# Shaping a nanobody against an epoxide hydrolase domain

A methionine on a helix near the target's C-terminus offers its flexible, nonpolar side chain to a nanobody. The target is a limonene-1,2-epoxide hydrolase domain-containing protein from Actinomycetota. All structures and binding outcomes here are predicted by computer, not measured.

Target sequence: MSSPVDVVRHFCALMEQRDAEALRPLLAEGAVYQNVGMPAFTGPDAIVENMAAQFAMFPDAYAFEIVNLASDGSVVLTERLDYIQAPDGSKPAIPVMGTFVVDDEGRITRWTDYFDLNLIMKLMQGEDISALVPATA

Starting nanobody: QLQLVESGGGLVQPGGSLRLSCEASGFTLRNSLLYWYRQAPGKQRELVAFIMNPYFTVYADSVKGRFTISRDNAKNTVYLQMNSLRPEDTAIYYCAKQDYSRDGWTLYWGKGTPVTVSS

The two are predicted to dock like this:
């Protein structure tokens, strides 16, 4: 009997394993995943297929590090550092605010991520974004 | 022989459209980050757009709403649809993908295709 917080911590921890099928049991049938500003993925098949492709694109590193988390009933709010490996071997982080809704059966029904696309653009151009992202304690 | 070959460039009037293609040979583009860059005469090469998947695309502010990046993995090709073209879009356009050839990855570049927007 997992709390919404436990479900979300487990879901984020699974990203480092880069096994998209491992995510499927944590997703409700009508689950919606969306990066704000972009179209949504609906249902476990679409979400898992998208995550499998992302894991293939970043074979050296992929992680969701939770920095802070708060919950209110079924709603879980996360502040994360999402890591990828850069061409020089470093692992830059993109700060993301992610929200989740977890049903009574312990499955995610909604996953919404907020982040700054300008940081993504700068990173892909090879810019050092370290001064533009929050420091961790 | 590993190659990225751009095509579809040319001369077009302001307000016109072009569709650029970039076809890979000797390797697959599937599950690669794919990019379009451009370089105007006397300027630095700048990122125009990149694509992770059909639902995750990023564009330079100067082209948002006018340009669309897409991919067709079956044809091993990345595209750039350019609408409402302006004289300042004049440049050599390059496609690129990540390349895991050294201590990490860098960009593997196509040869470029020129685009000229003028009367």
């Amino acid at each position: 009997m997992s709390s919404p917080v436990d479900v979300v911590r487990h879901f984020c921890a699974l990203m480092e394993q880069r096994d998209a099928e491992a995510l499927r049991p944590l997703l409700a049938e009508g689950a919606v995943y969306q990066n704000v500003g972009m179209p949504a993925f609906t249902g476990p098949d679409a979400i898992v297929e998208n995550m499998a492709a992302q894991f293939a694109m970043f074979p050296d590193a992929y992680a969701f590090e939770i920095v802070n988390l708060a919950s209110d009933g079924s709603v879980v709010l996360t502040e994360r550092l999402d890591y990828i490996q850069a061409p020089d071997g470093s692992k830059p982080a993109i700060p993301v605010m992610g929200t989740f809704v977890v049903d009574d059966e312990g499955r995610i029904t909604r996953w919404t991520d907020y982040f700054d696309l300008n940081l993504i653009m700068k990173l892909m151009q090879g810019e050092d974004i370290s001064a533009l992202v929050p420091a961790t304690a | 022989q590993l190659q990225l070959v751009e095509s579809g460039g040319g001369l077009v009037q302001p307000g016109g459209s072009l569709r650029l293609s970039c076809e890979a040979s000797g390797f697959t583009l599937r599950n690669s980050l794919l990019y379009w860059y451009r370089q105007a005469p006397g300027k630095q090469r700048e990122l125009v757009a990149f694509i992770m998947n059909p639902y995750f695309t990023v564009y330079a502010d100067s082209v948002k709403g006018r340009f669309t990046i897409s991919r067709d993995n079956a044809k091993n090709t990345v595209y750039l649809q350019m609408n409402s073209l302006r004289p300042e879009d004049t440049a050599i356009y390059y496609c690129a993908k990540q390349d895991y050839s050294r201590d990490g990855w860098t960009l593997y570049w196509g040869k470029g295709t020129p685009v000229t927007v003028s009367s």

Numbering runs sequentially along each chain. That methionine is target Met124, initially flanked by binder Tyr35, Leu47 and Phe50. Each trial mutates the baseline, the best design so far.

## CDR1 and CDR2

What does L33F/Y55F do? It is predicted to impair binding severely. Binder Leu33 in CDR1 rests against target Met57 and Phe58, and binder Tyr55 in CDR2 against target Pro39 and Phe41. The variant cannot be placed reliably, and either the added bulk or the missing hydroxyl could be responsible.

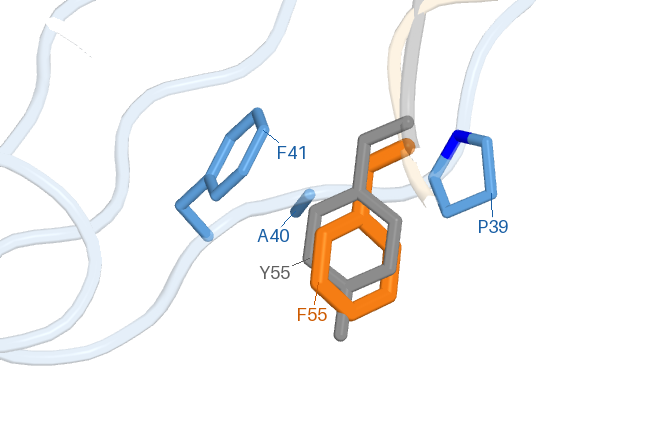
Y55F is shown near target Pro39, Ala40 and Phe41, with the old side chain gray, the new one orange and target residues blue. Only one of the repeated predictions is pictured each time, with dashes for its possible hydrogen bonds; a bond that most other predictions lack is treated as absent in the text.

How does Y35Q/G104N fare? The modelled interaction gets much weaker. Binder Tyr35 lies against target Met124, while Gly104 in CDR3 has no steady partner. Aromatic rings pair well with methionine, so losing one may matter, but the new arrangement is uncertain and neither mutation is isolated.

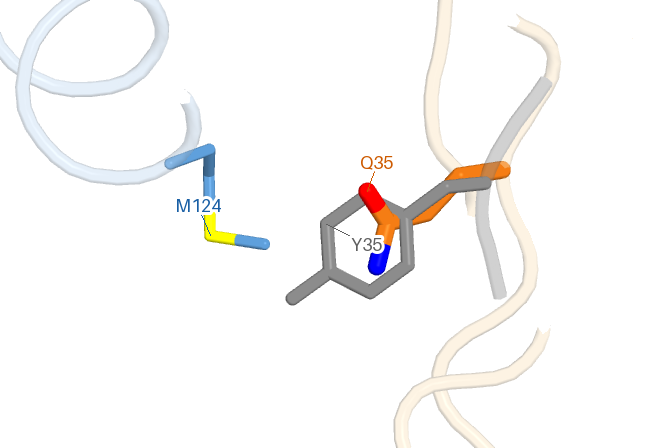
Y35Q is shown beside target Met124.

What follows from M52V? Predicted binding falls sharply. Binder Met52 in CDR2 reaches target Gln54, Met57 and Phe58, whereas the valine variant finds no dependable fit. A short, branched side chain probably cannot fill the space that flexible methionine does.

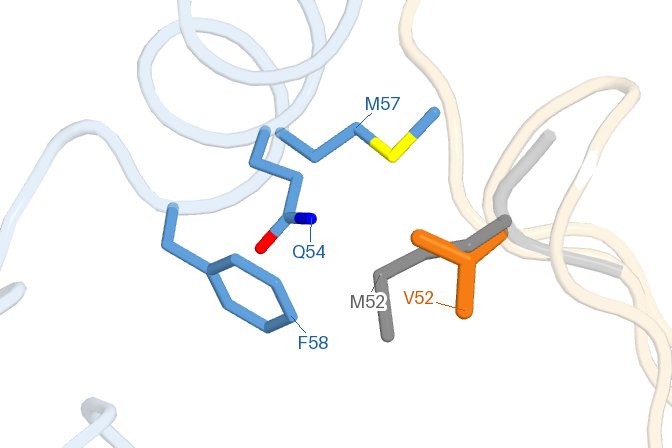
M52V is laid onto the baseline pose near target Gln54, Met57 and Phe58.

What happens with F56Y/T57D? The pair is predicted to impair binding greatly. Binder Phe56 sits among target Met38, Phe115 and Leu117, and binder Thr57 grazes that methionine. A hydroxyl and a charge may be costly near this greasy patch, though the variant's contacts are unresolved.

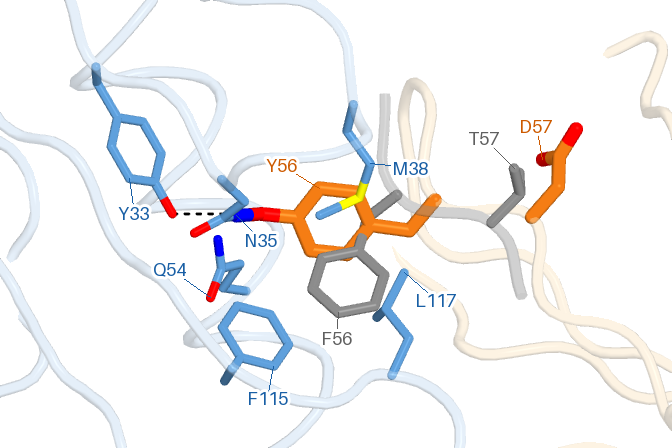
F56Y/T57D is shown with target residues including Met38, Phe115 and Leu117.

How does L33Y/Y55I/Y59I compare? The modelled interaction becomes far weaker, with no trustworthy placement. The binder again gains a ring at position 33, by target Met57 and Phe58, and loses one by target Pro39 and Phe41. Binder Tyr59 only skims target Met121 in the baseline. Crowding and lost packing are both plausible.

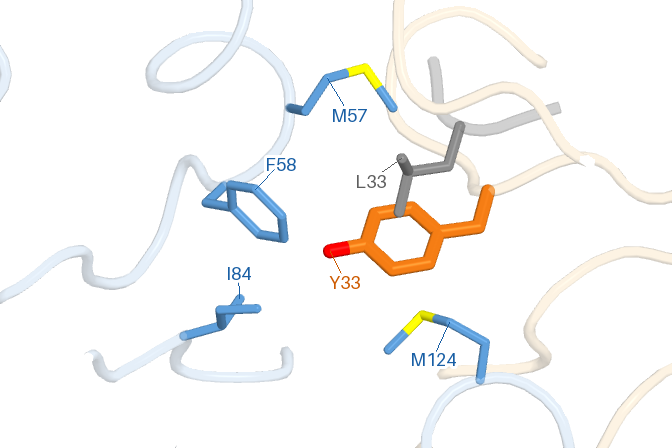
L33Y is shown among target Met57, Phe58, Ile84 and Met124.

What comes of Y55N/F56W? Predicted binding is heavily impaired, and the geometry becomes uncertain. Asparagine offers target Pro39 and Phe41 less surface than tyrosine does, while tryptophan may be too large beside target Met38 and Phe115.

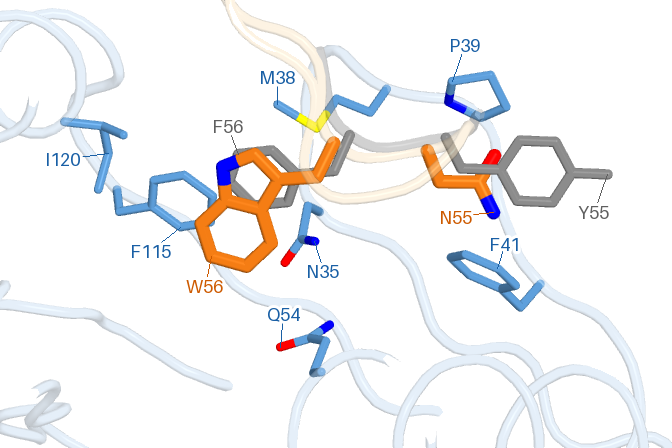
Y55N/F56W is overlaid on the baseline pose near target Met38, Pro39, Phe41 and Phe115.

And Y55F/T57L? The modelled interaction weakens greatly. The binder's contacts from Tyr55 to target Pro39 and Phe41, and faintly from Thr57 to target Met38, give way to an unsettled fit. Both Y55F variants fare poorly, suggesting that the hydroxyl matters, but Y55F is never tested alone.

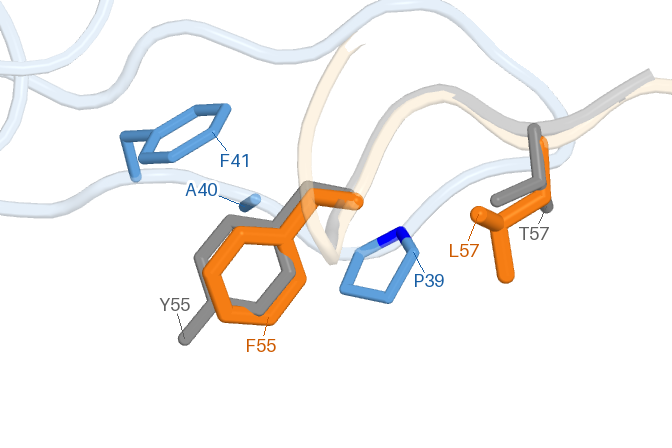
Y55F/T57L is shown with target Pro39, Ala40 and Phe41.

## CDR3 and the target loop around Pro87

What is the effect of S32V/W105F? It is predicted to impair binding. Binder Val32 brushes target Met57 as serine does, and Phe105 keeps the tryptophan's partners, target Ala86 and Pro87. The smaller ring may cover them less well. Elsewhere, binder Phe56 loses target Leu117.

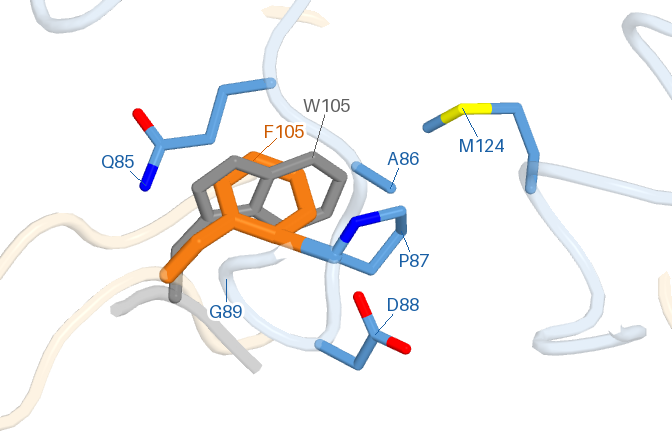
W105F is shown by target Gln85 through Gly89 and Met124.

Where does G104L/W105Y lead? The modelled interaction gets much weaker. Binder Gly104 has no regular contact to lose, but Trp105 leans on target Ala86 and Pro87. With no reliable structure for the variant, leucine's bulk and the smaller, more polar ring both remain suspects.

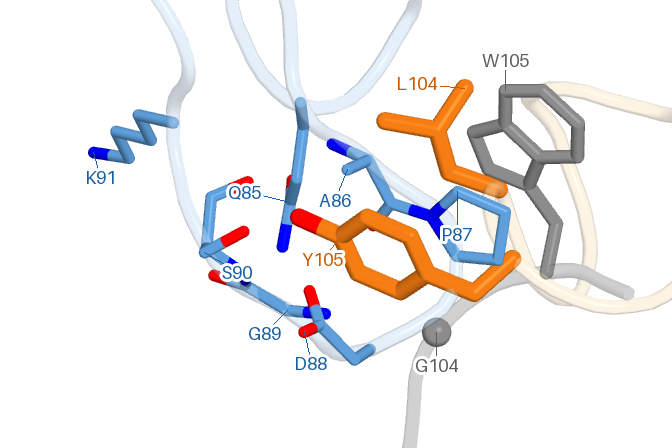
G104L/W105Y is laid onto the baseline pose beside target Gln85 through Lys91.

## CDR2 and the target helices

What does Y59F do? Predicted binding gets weaker. Either ring at this binder position only just reaches target Met121, and binder Phe50 gains contact with that methionine. These contacts do not explain the loss.

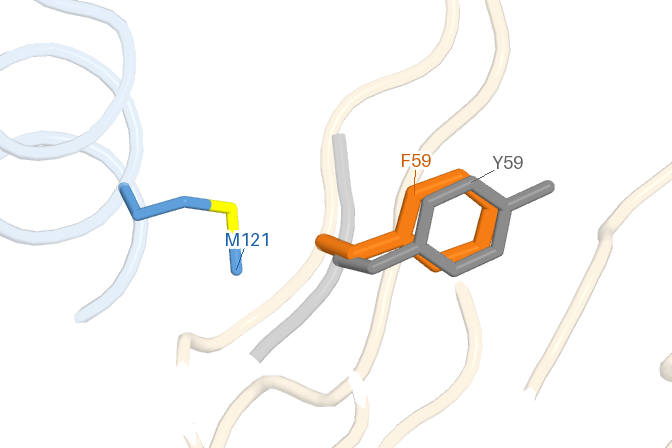
Y59F is shown near target Met121.

How does N53T/P54K fare? It is predicted to improve binding and replaces the starting design as the baseline. Binder Thr53 keeps the hydrogen bond to target Asn50 and adds packing against it, perhaps through its methyl group. Binder Lys54, like the proline, has no steady partner.

Elsewhere, binder Phe50, Val58 and Tyr100 gain target Met121, Leu117 and Pro87, respectively. Binder Phe56 loses target Leu117, Trp105 loses target Pro87, and Gln98 loses its hydrogen bond to the target Met57 backbone. Neither mutation can take sole credit.

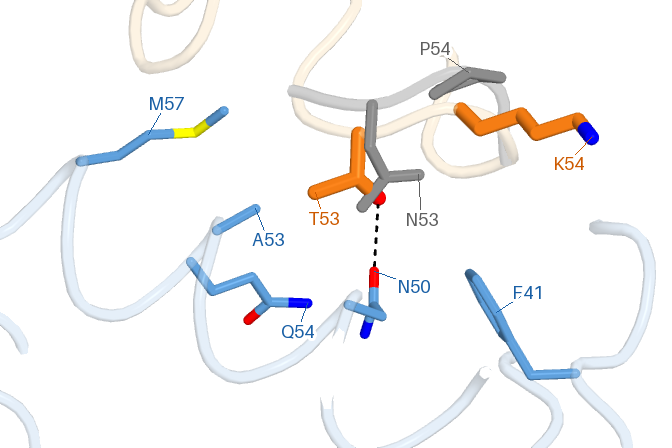
N53T/P54K is shown with target Phe41, Asn50, Ala53, Gln54 and Met57.

## CDR2 and CDR3

What happens with Y55G/T57A/G104P? The modelled interaction becomes far weaker, leaving no credible placement. Glycine removes the binder ring that meets target Pro39 and Phe41. Binder Thr57 and Gly104 have only glancing contacts to lose, with target Met38 and Pro87 respectively, so the missing ring is the likeliest cause.

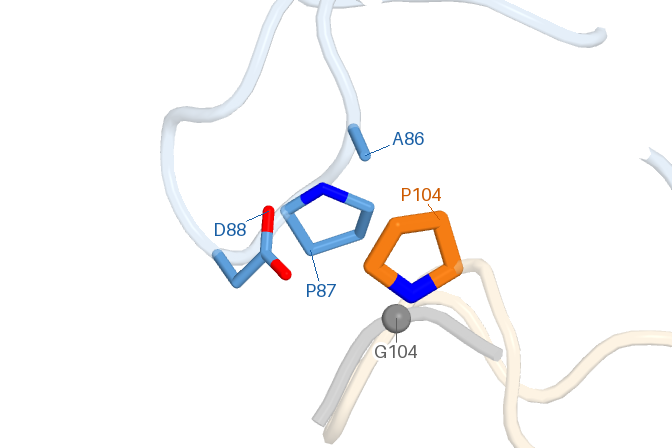
G104P is overlaid on the baseline pose near target Ala86, Pro87 and Asp88.

What about G104P alone? Predicted binding is essentially unchanged, and the mutation is not kept. The binder's proline settles against target Ala86 and Pro87, where glycine hardly reaches, so added contact need not bring a gain. Its tolerance here points further toward Y55G in the previous trial.

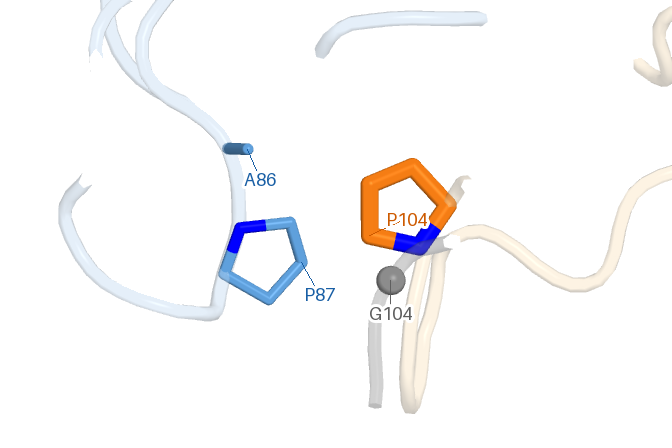
G104P is shown beside target Ala86 and Pro87.

How does T57A/Q98G/Y100P compare? The modelled interaction gets stronger, and all three mutations join the baseline. Binder position 57 still grazes target Met38, and position 98 has no steady contact before or after. Binder Tyr100 had lain against target Pro59 and Pro87, hydrogen bonding to target Asp60 and the Gln85 backbone. Pro100 instead meets target Phe58.

Proline stacks well on aromatic rings, and together with glycine it may reshape CDR3 favorably. The contacts alone do not explain the gain.

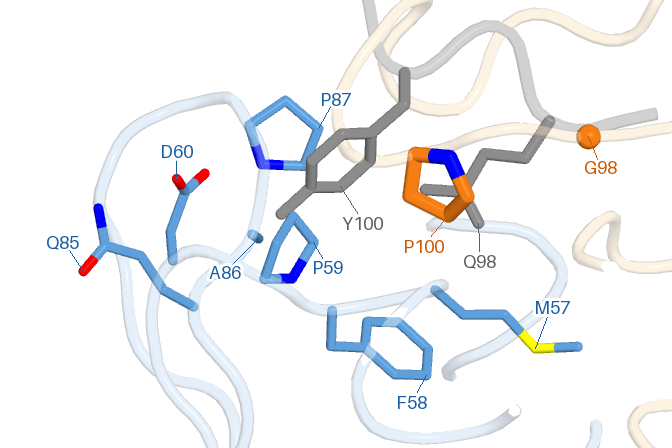
Q98G/Y100P is shown near target Phe58, Pro59, Asp60, Gln85 and Pro87.

What follows from Y59N? It is predicted to improve binding and is carried forward. Binder Asn59 remains at the fringe of target Met121, but binder Tyr55 gains contact with target Ala46 and Asn50 and a hydrogen bond to target Glu49. Since phenylalanine fared worse at position 59 in an earlier baseline, a small polar residue may help indirectly by letting CDR2 settle.

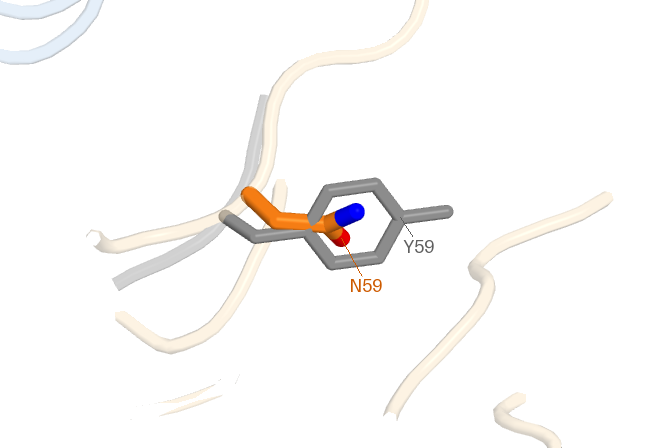
Y59N is shown with no target residue close enough to draw.

## CDR1 and target Met124

What is the effect of L33D? Predicted binding is greatly impaired, and the baseline stands. Binder Leu33 by now rests on target Met124, whereas Asp33 meets target Met57 in a shifted pose. Binder Tyr35 loses its hydrogen bond to the target Met124 backbone, binder Met52 loses that same residue, and binder Tyr55 leaves target Ala46.

New contacts from binder Leu47, Tyr55 and Pro100 to target Met124, Pro39 and Pro59, respectively, do not compensate. Burying a charge among methionines is the probable cost.

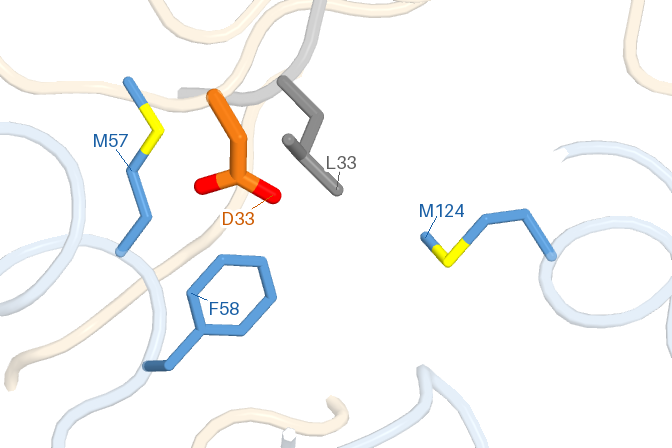
L33D is shown among target Met57, Phe58 and Met124.

## The whole interface

The best design carries N53T/P54K/T57A/Y59N/Q98G/Y100P. Its interface is confidently modelled, and its predicted binding is far stronger than that of the starting nanobody.

Final sequence: QLQLVESGGGLVQPGGSLRLSCEASGFTLRNSLLYWYRQAPGKQRELVAFIMTKYFAVNADSVKGRFTISRDNAKNTVYLQMNSLRPEDTAIYYCAKGDPSRDGWTLYWGKGTPVTVSS

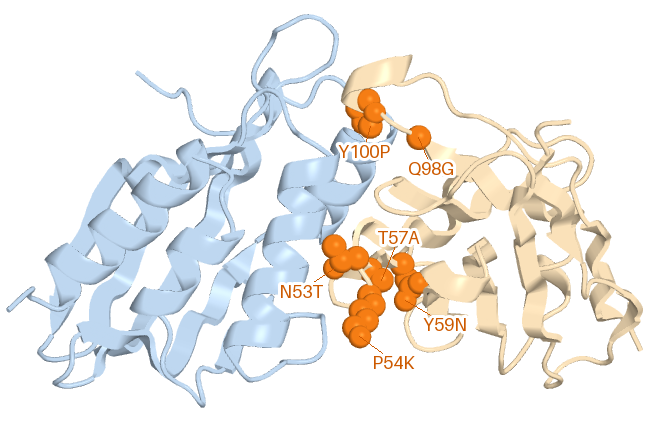
The final complex shows the target in pale blue and the binder in pale orange, with side chains that differ from the start as orange spheres.

The predictions favor a nonpolar binder surface against this methionine-rich site. Binder Leu33, Tyr35, Phe50, Met52 and Trp105 surround target Met124, with the long, flexible Met52 also reaching target Met57 and Phe58. Binder Phe56 brings a plain aromatic ring to target Met38, Phe115 and Ile120, while binder Leu47 and Val58 cover target Met121.

Hydrogen bonds complete the model, from binder Tyr35, Thr53, Tyr55 and Asp61 to the target's Met124 backbone, Asn50, Glu49 and Asn118, respectively. In the binder, the predictions also favor asparagine at 59, Thr53 with Lys54, and Ala57 with Gly98 and Pro100.

They disfavor a negative charge at binder position 33, a short branched residue at 52 and phenylalanine at 59. With less certainty, because those mutations came in combinations, they also disfavor a ring at 33 and replacing binder Tyr35, Tyr55, Phe56 or Trp105.